The starting design is a 79-residue minibinder against a phasin domain-containing protein from Bdellovibrio sp. SKB1291214. All structures and effects on binding are computed predictions, not measurements.

Target sequence: MRFLSFLNSSTLMKNFDNVAMTQLPAVRYMTLADMMHDGLRAVARGALLSAKTGDKAGLEESQTEVKEMSANFKNYIGKLSALDLQTETKSALSGVMPAMQSYIEQSETIVMLANTEGFDAAISKLLTLKKPLRF

Starting design: DDDDDDEEAALSFFARRFRRSGGYDSEFSPRFARRMAILLLLSKLEKEHSSNPSSISSLPEELEPALPFLEDFFDFRDI

Computed backbone of the complex, before any changes:
């Protein structure tokens, strides 16, 4: 007797729908969100470079880019969280959302400081964020 | 469709940044190539599913999602 002979057509259709309706979109939104995470880092560091080198066009661009990347990051995590995910995945995702929001705020703050206060203020903020844990 | 435009804008941003580094930024090359491969494979699978909903019966291992460990996938301390 084949293992699949215990499955009915309703169960098979649920499995196909789960892959197409949940698993594939979940991988897509996770991949796009990971790209936004790297994008926010690149924009924040680019704003620091622009402030140090006096690149006003780069500084102005960084303000637009950080807003776009932040909005996209929230959007992709939001779409991911709306999927019918397994309980373990939902639990992990609930732990990621506050970390994502904190990362967005840190990136936006660095870009804002680079544009309004200059390189020294922005790099000081970045360095406080990179401090190791203390025991 | 608006989502498709946003995705292309995000990919274009990373492709432009990758080109500015001369394509030799070792910190971004492997991660960028993997993400592009994943997105291209997903587009192919979605087209196949749209044409034949029974064509996809299991998630390919190349797309093995580490969804329960999203924090490990995103390095939130590396800003």

The binder lays three helices against a helical surface of the target. In helix 1, F13 and F14 rest on target residues including M35, V43 and M69. Helix 2 sets I38, L39, L42 and L45 along the target stretch from L24 to L32, while its R31 and R35 form salt bridges with target D34 and D38, and its E46 with target R28. Helix 3 covers target V27 and M30. The binder's tail then places F74, F76 and I79 on a largely hydrophobic surface that includes target V96, Y103 and I110. Each variant is compared with its parent, the best design up to that point.

## Variant 1

The variant with L to V at position 70 is predicted to engage the target about as strongly as the parent does. This helix 3 leucine lies against target M30, and valine keeps that contact while adding target A92 and L93. Either aliphatic side chain appears to suit this nonpolar patch, and the replacement is not retained.

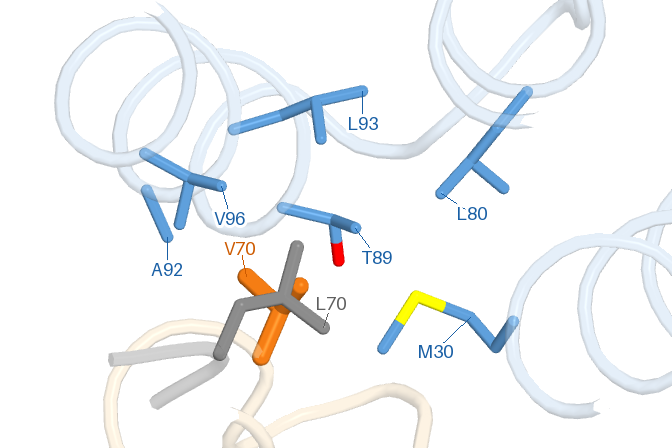
L to V at position 70, with the old side chain in gray, the new one in orange and target residues, including M30, A92 and L93, in blue. Dashes in these pictures mark polar contacts in a single prediction; the description keeps to bonds found in a majority of the models.

## Variant 2

Against the target, the variant with L to W at position 42 is predicted to perform worse than the parent. From helix 2, the leucine fits among target L24, V27 and R28. The variant has no reliable pose, so its contacts are unknown, but an indole ring is plausibly too bulky for that space. The parent stands.

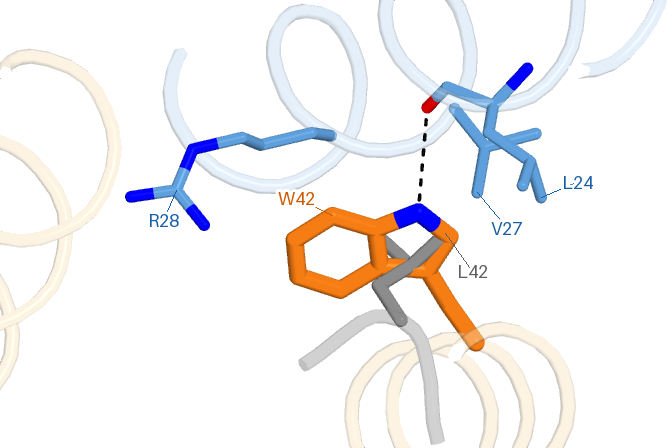
L to W at position 42, with target L24, V27 and R28.

## Variant 3

Binding is modelled for E to T at position 7, F to S at position 14 and F to R at position 73, which together neither help nor hurt appreciably. Binder E7 gives up its salt bridge to target R28. Where the phenylalanines lay against the target, S14 only grazes target M35 and R73 only grazes target D34. Binder D3 takes over the bridge to target R28, which may offset these losses. The combination is not carried forward.

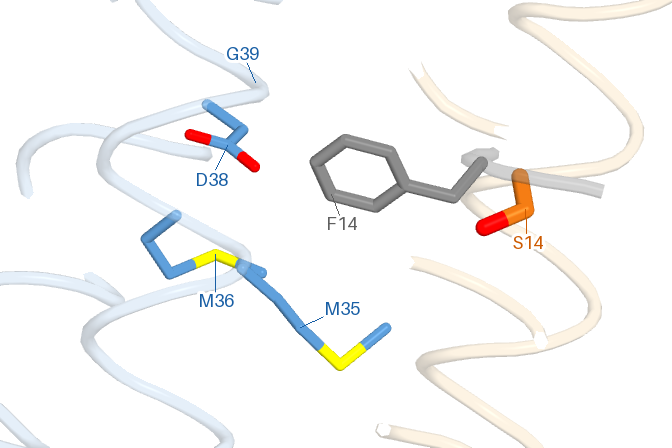
F to S at position 14, with target M35, M36, D38 and G39.

## Variant 4

After S to E at position 57, the predicted affinity for the target is about the same. Both residues rest on target F16 from a binder loop, and the new carboxylate finds no charged partner, which may explain the indifference. Serine stays.

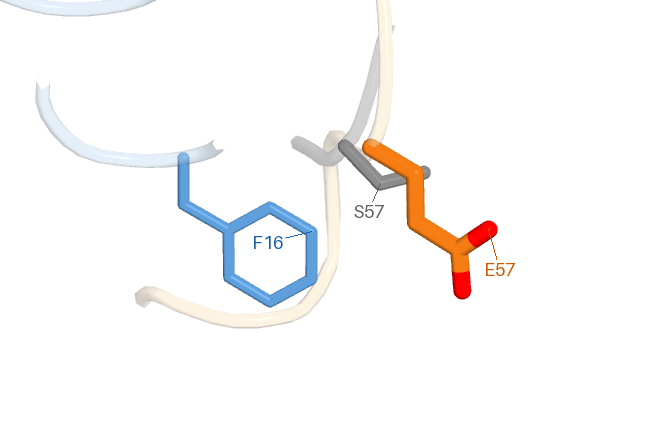
S to E at position 57, with target F16.

## Variant 5

The variant with L to Y at position 42 is expected to engage the target less strongly than the parent does. It cannot be placed with confidence and is dropped. As with tryptophan, the likely difficulty is fitting a rigid aromatic ring where leucine meets target L24, V27 and R28.

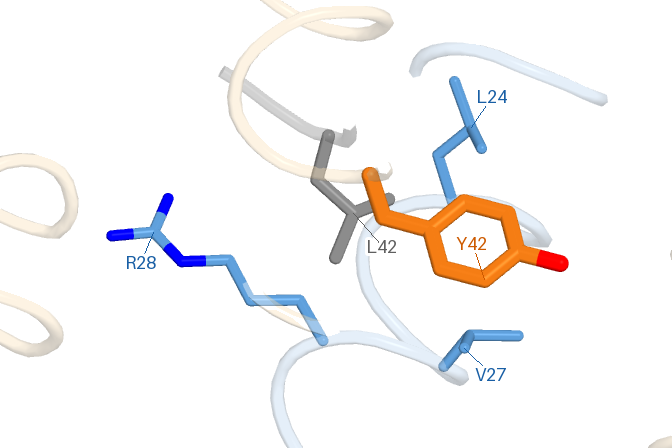
L to Y at position 42, with target L24, V27 and R28.

## Variant 6

The variant with A to G at position 66 performs worse than the parent in the prediction. The alanine only brushes target M30, and the variant's pose is uncertain, so contacts do not explain the result. Glycine allows more backbone freedom and may destabilize helix 3. Alanine is kept.

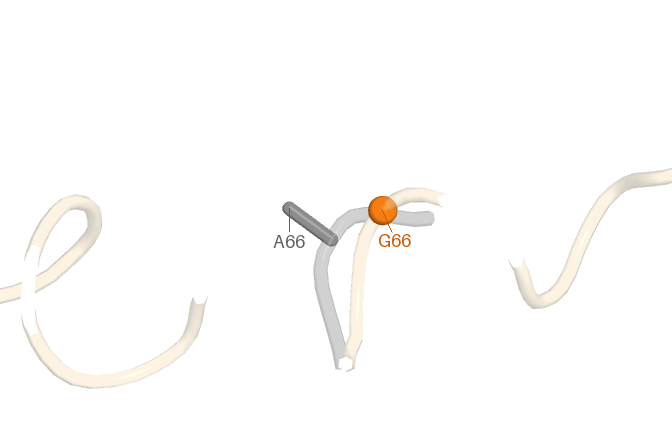
A to G at position 66, with no target residue near enough to be drawn.

## Variant 7

Binding is computed for R to Y at position 35, L to Y at position 42 and L to I at position 67, which together hurt it. No dependable pose emerges, and the parent remains. Tyrosine cannot reproduce the salt bridges from binder R35 to target D34 and D38, whereas binder L67 has only a marginal contact with target M30 to lose. Because Y42 is unfavorable alone, the other replacements cannot be judged separately.

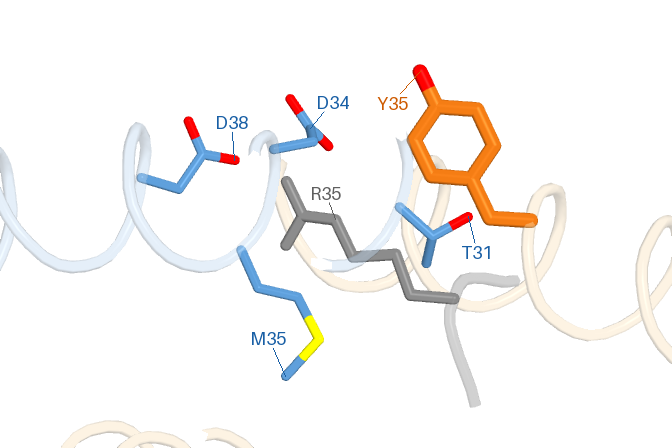
R to Y at position 35, with target T31, D34, M35 and D38.

## Variant 8

After R to K at position 17, L to S at position 59 and L to I at position 67, the expected affinity is lower. In the parent, R17 hydrogen-bonds to the backbone of target A42, and L59 lies on target Q23 and L24. Lysine has a shorter reach and serine offers little nonpolar surface, but the variant's pose is unresolved and no single cause is isolated. None is retained.

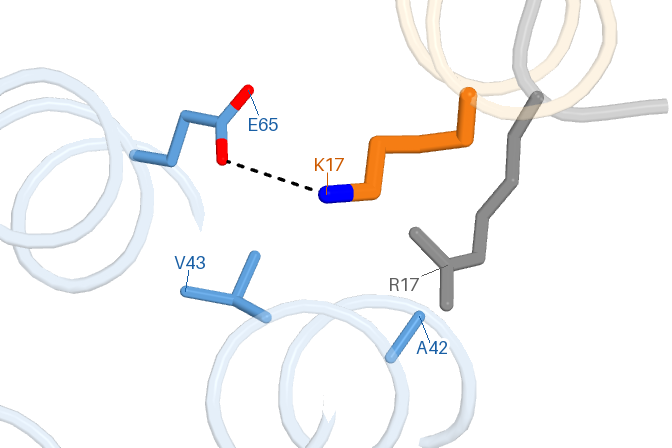
R to K at position 17, with target A42, V43 and E65.

## Variant 9

The variant with F to Y at position 13, L to F at position 42 and F to L at position 74 is predicted to engage the target less strongly than the parent does. It lacks a trustworthy pose and is set aside. In the parent, F13 contacts target V43, E65 and M69, and F74 spans a patch including target M30, I77 and V96. Another ring at position 42 fits the crowding interpretation, although the added hydroxyl at 13 or the lost ring at 74 could also contribute.

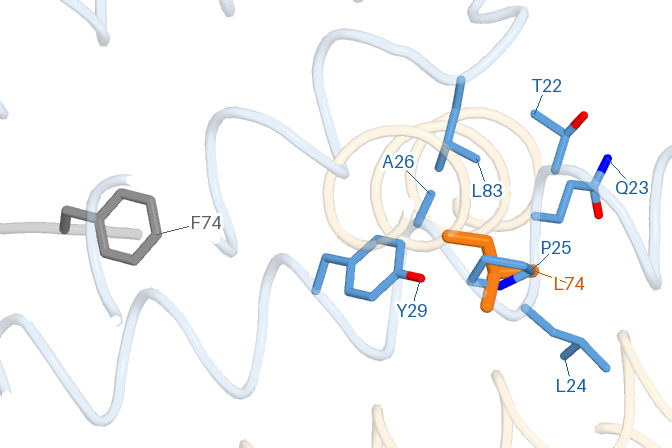
F to L at position 74, with the variant laid onto the parent's pose and target residues including Q23, L24, Y29 and L83.

## Variant 10

Against the target, the variant with R to M at position 31, L to M at position 45 and A to S at position 66 is expected to perform worse than the parent. Its placement is uncertain. The replacements remove the charge pairing binder R31 with target D34 and D38, set a more flexible chain where L45 meets target L24, and put a weaker helix former at 66. Any of these could matter, and none is kept.

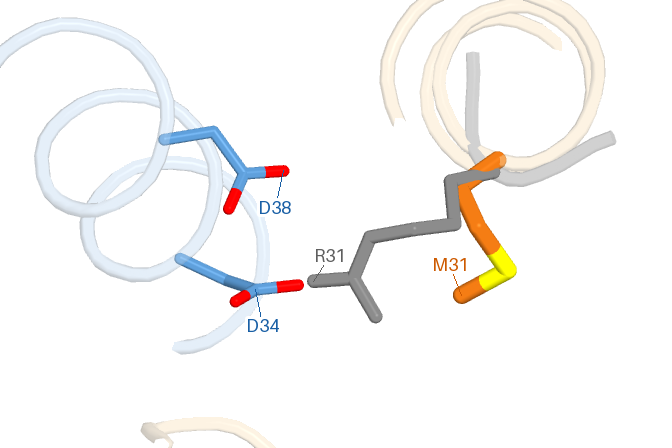
R to M at position 31, with target D34 and D38.

## Variant 11

Binding is modelled for R to A at position 35, E to H at position 46 and F to M at position 76, which jointly hurt it. In the parent, R35 pairs with target D34 and D38, E46 pairs with target R28, and F76 nestles among target residues including H37, F73 and Y103. Losing two complementary charges and a ring is plausibly costly, but no reliable pose shows the consequences. The parent is unchanged.

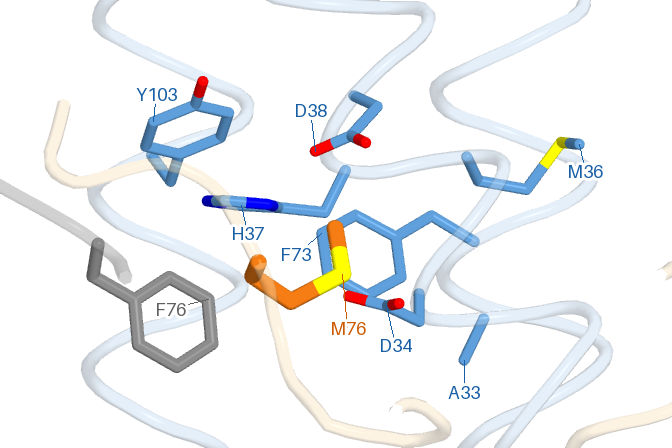
F to M at position 76, with the variant laid onto the parent's pose and target residues including H37, F73 and Y103.

## Variant 12

After P to A at position 68, the predicted affinity is higher. Neither residue makes a persistent target contact, so the effect is presumably indirect: alanine supplies the backbone NH that proline lacks and may regularize helix 3. Binder R77 gains packing and a backbone hydrogen bond with target H37, plus a salt bridge to target D38. Meanwhile, binder F74 and D75 lose their contacts with target H37, and binder R35 loses its bridge to target D38. This variant becomes the parent.

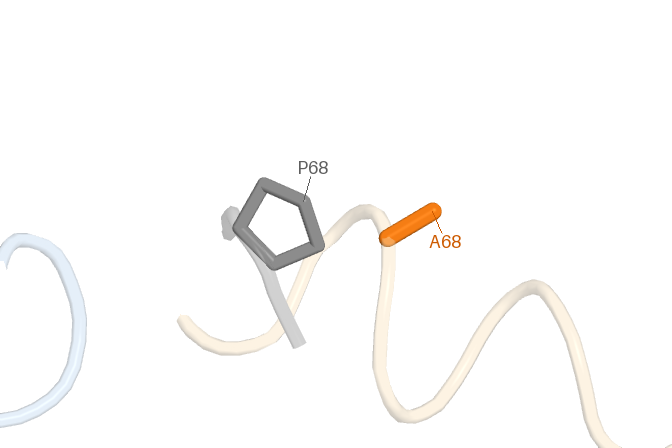
P to A at position 68, with the old binder laid onto the new pose and no target residue near enough to be drawn.

## Variant 13

The variant with F to Q at position 13 is expected to engage the target about as strongly as the parent does. The phenylalanine lies on target E65 and M69, whereas glutamine keeps M69 and hydrogen-bonds to target E68 and N72. Binder R35 also recovers its bridge to target D38. Polar contacts seem to compensate for the ring on this mixed surface, and F13 stays.

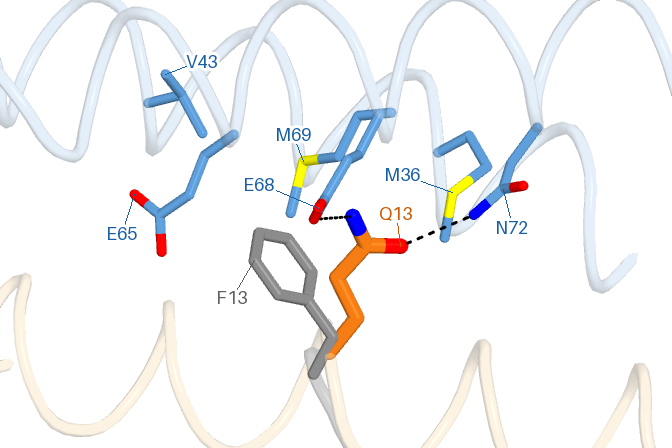
F to Q at position 13, with target residues including E65, E68, M69 and N72.

## Variant 14

Against the target, the variant with E to V at position 7, R to V at position 17 and L to V at position 42 is predicted to perform better than the parent. Binder V7 has no lasting contact, and binder D3 again inherits the salt bridge to target R28. Position 17 trades a hydrogen bond to the backbone of target A42 and a bridge to target E65 for nonpolar contact with A42 and M69. Binder V42 still meets target L24, V27 and R28, consistent with a site suited to compact side chains. The gain cannot be assigned to one replacement, and all three pass into the new parent.

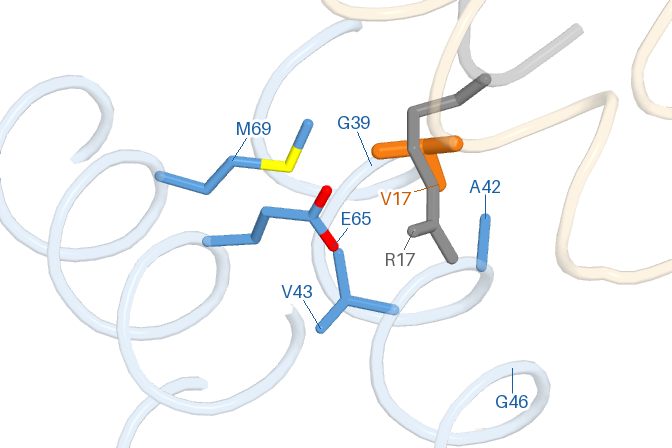
R to V at position 17, with target residues including A42, V43, E65 and M69.

## Variant 15

Binding is computed for Y to F at position 24, P to D at position 53 and F to Q at position 76, which together hurt it severely. Position 24 loses its contact with target L49, and position 53 has no stable contact either way. Binder Q76 leaves the pocket of target H37, F73, A99, M100 and Y103, and neighboring R77 loses its backbone hydrogen bonds to target H37 and Y103. A polar amide in place of a well-packed ring is the likeliest cause, though it is not tested alone. The variant is discarded.

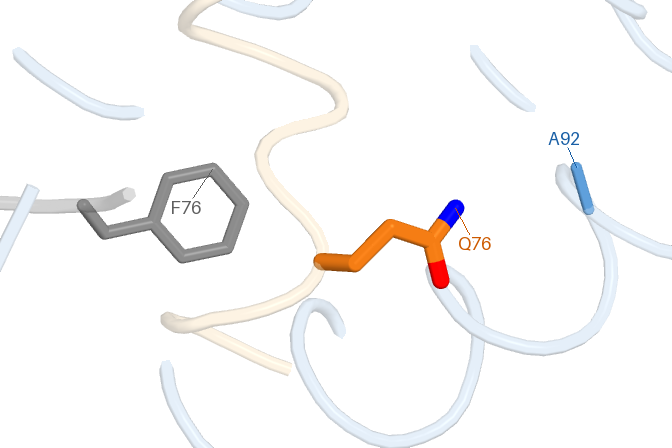
F to Q at position 76, with the old binder laid onto the new pose and target A92 drawn.

## Variant 16

After F to R at position 73, the computed affinity is higher. In this parent, the phenylalanine contacts target M30, A33, D34, F73, I77 and V96. Arginine gives up most of that packing but forms salt bridges with target D34 and D38 and a hydrogen bond with target H37, suggesting that matching the acidic patch is worth more. In variant 3, with a different parent and two accompanying replacements, the same arginine hardly reaches target D34, so its value appears to depend on context. Here it is kept.

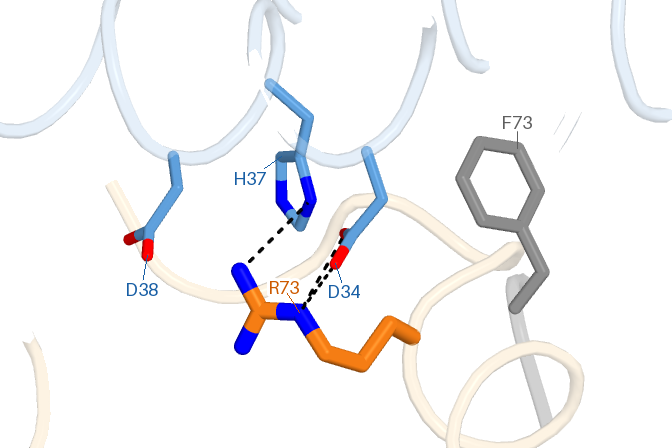
F to R at position 73, with the old binder laid onto the new pose and target D34, H37 and D38 drawn.

## Final design and target preferences

Variant 16 is the best design overall, with a confidently modelled interface and far better predicted binding than the start. It carries V at positions 7, 17 and 42, A at 68 and R at 73.

Final design: DDDDDDVEAALSFFARVFRRSGGYDSEFSPRFARRMAILLLVSKLEKEHSSNPSSISSLPEELEPALAFLEDRFDFRDI

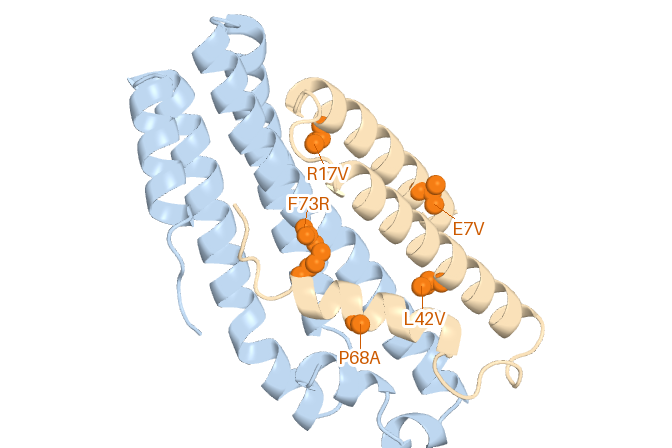
The whole final complex, with the target in pale blue, the binder in pale orange and side chains that differ from the start as orange spheres.

The predictions favor a binder that meets target D34 and D38 with positive charge, supplied here by R31, R35 and R73, and meets target R28 with acidic residues such as D3 and E46. Along helix 2, aliphatic side chains at 38, 39, 42 and 45 cover target L24, V27, T31 and L32, with valine or leucine suited to 42. In the tail, large hydrophobic residues at 74, 76 and 79 occupy the surface around target V96, Y103 and I110. Alanine is favored at binder positions 66 and 68, probably for helix stability, while 13, 57 and 70 tolerate the single replacements tried.

The predictions disfavor aromatic rings at binder position 42, glycine at 66 and proline at 68. On the less direct evidence of combined replacements, they also argue against a polar residue at 76 and against removing the positive charges at 31 and 35.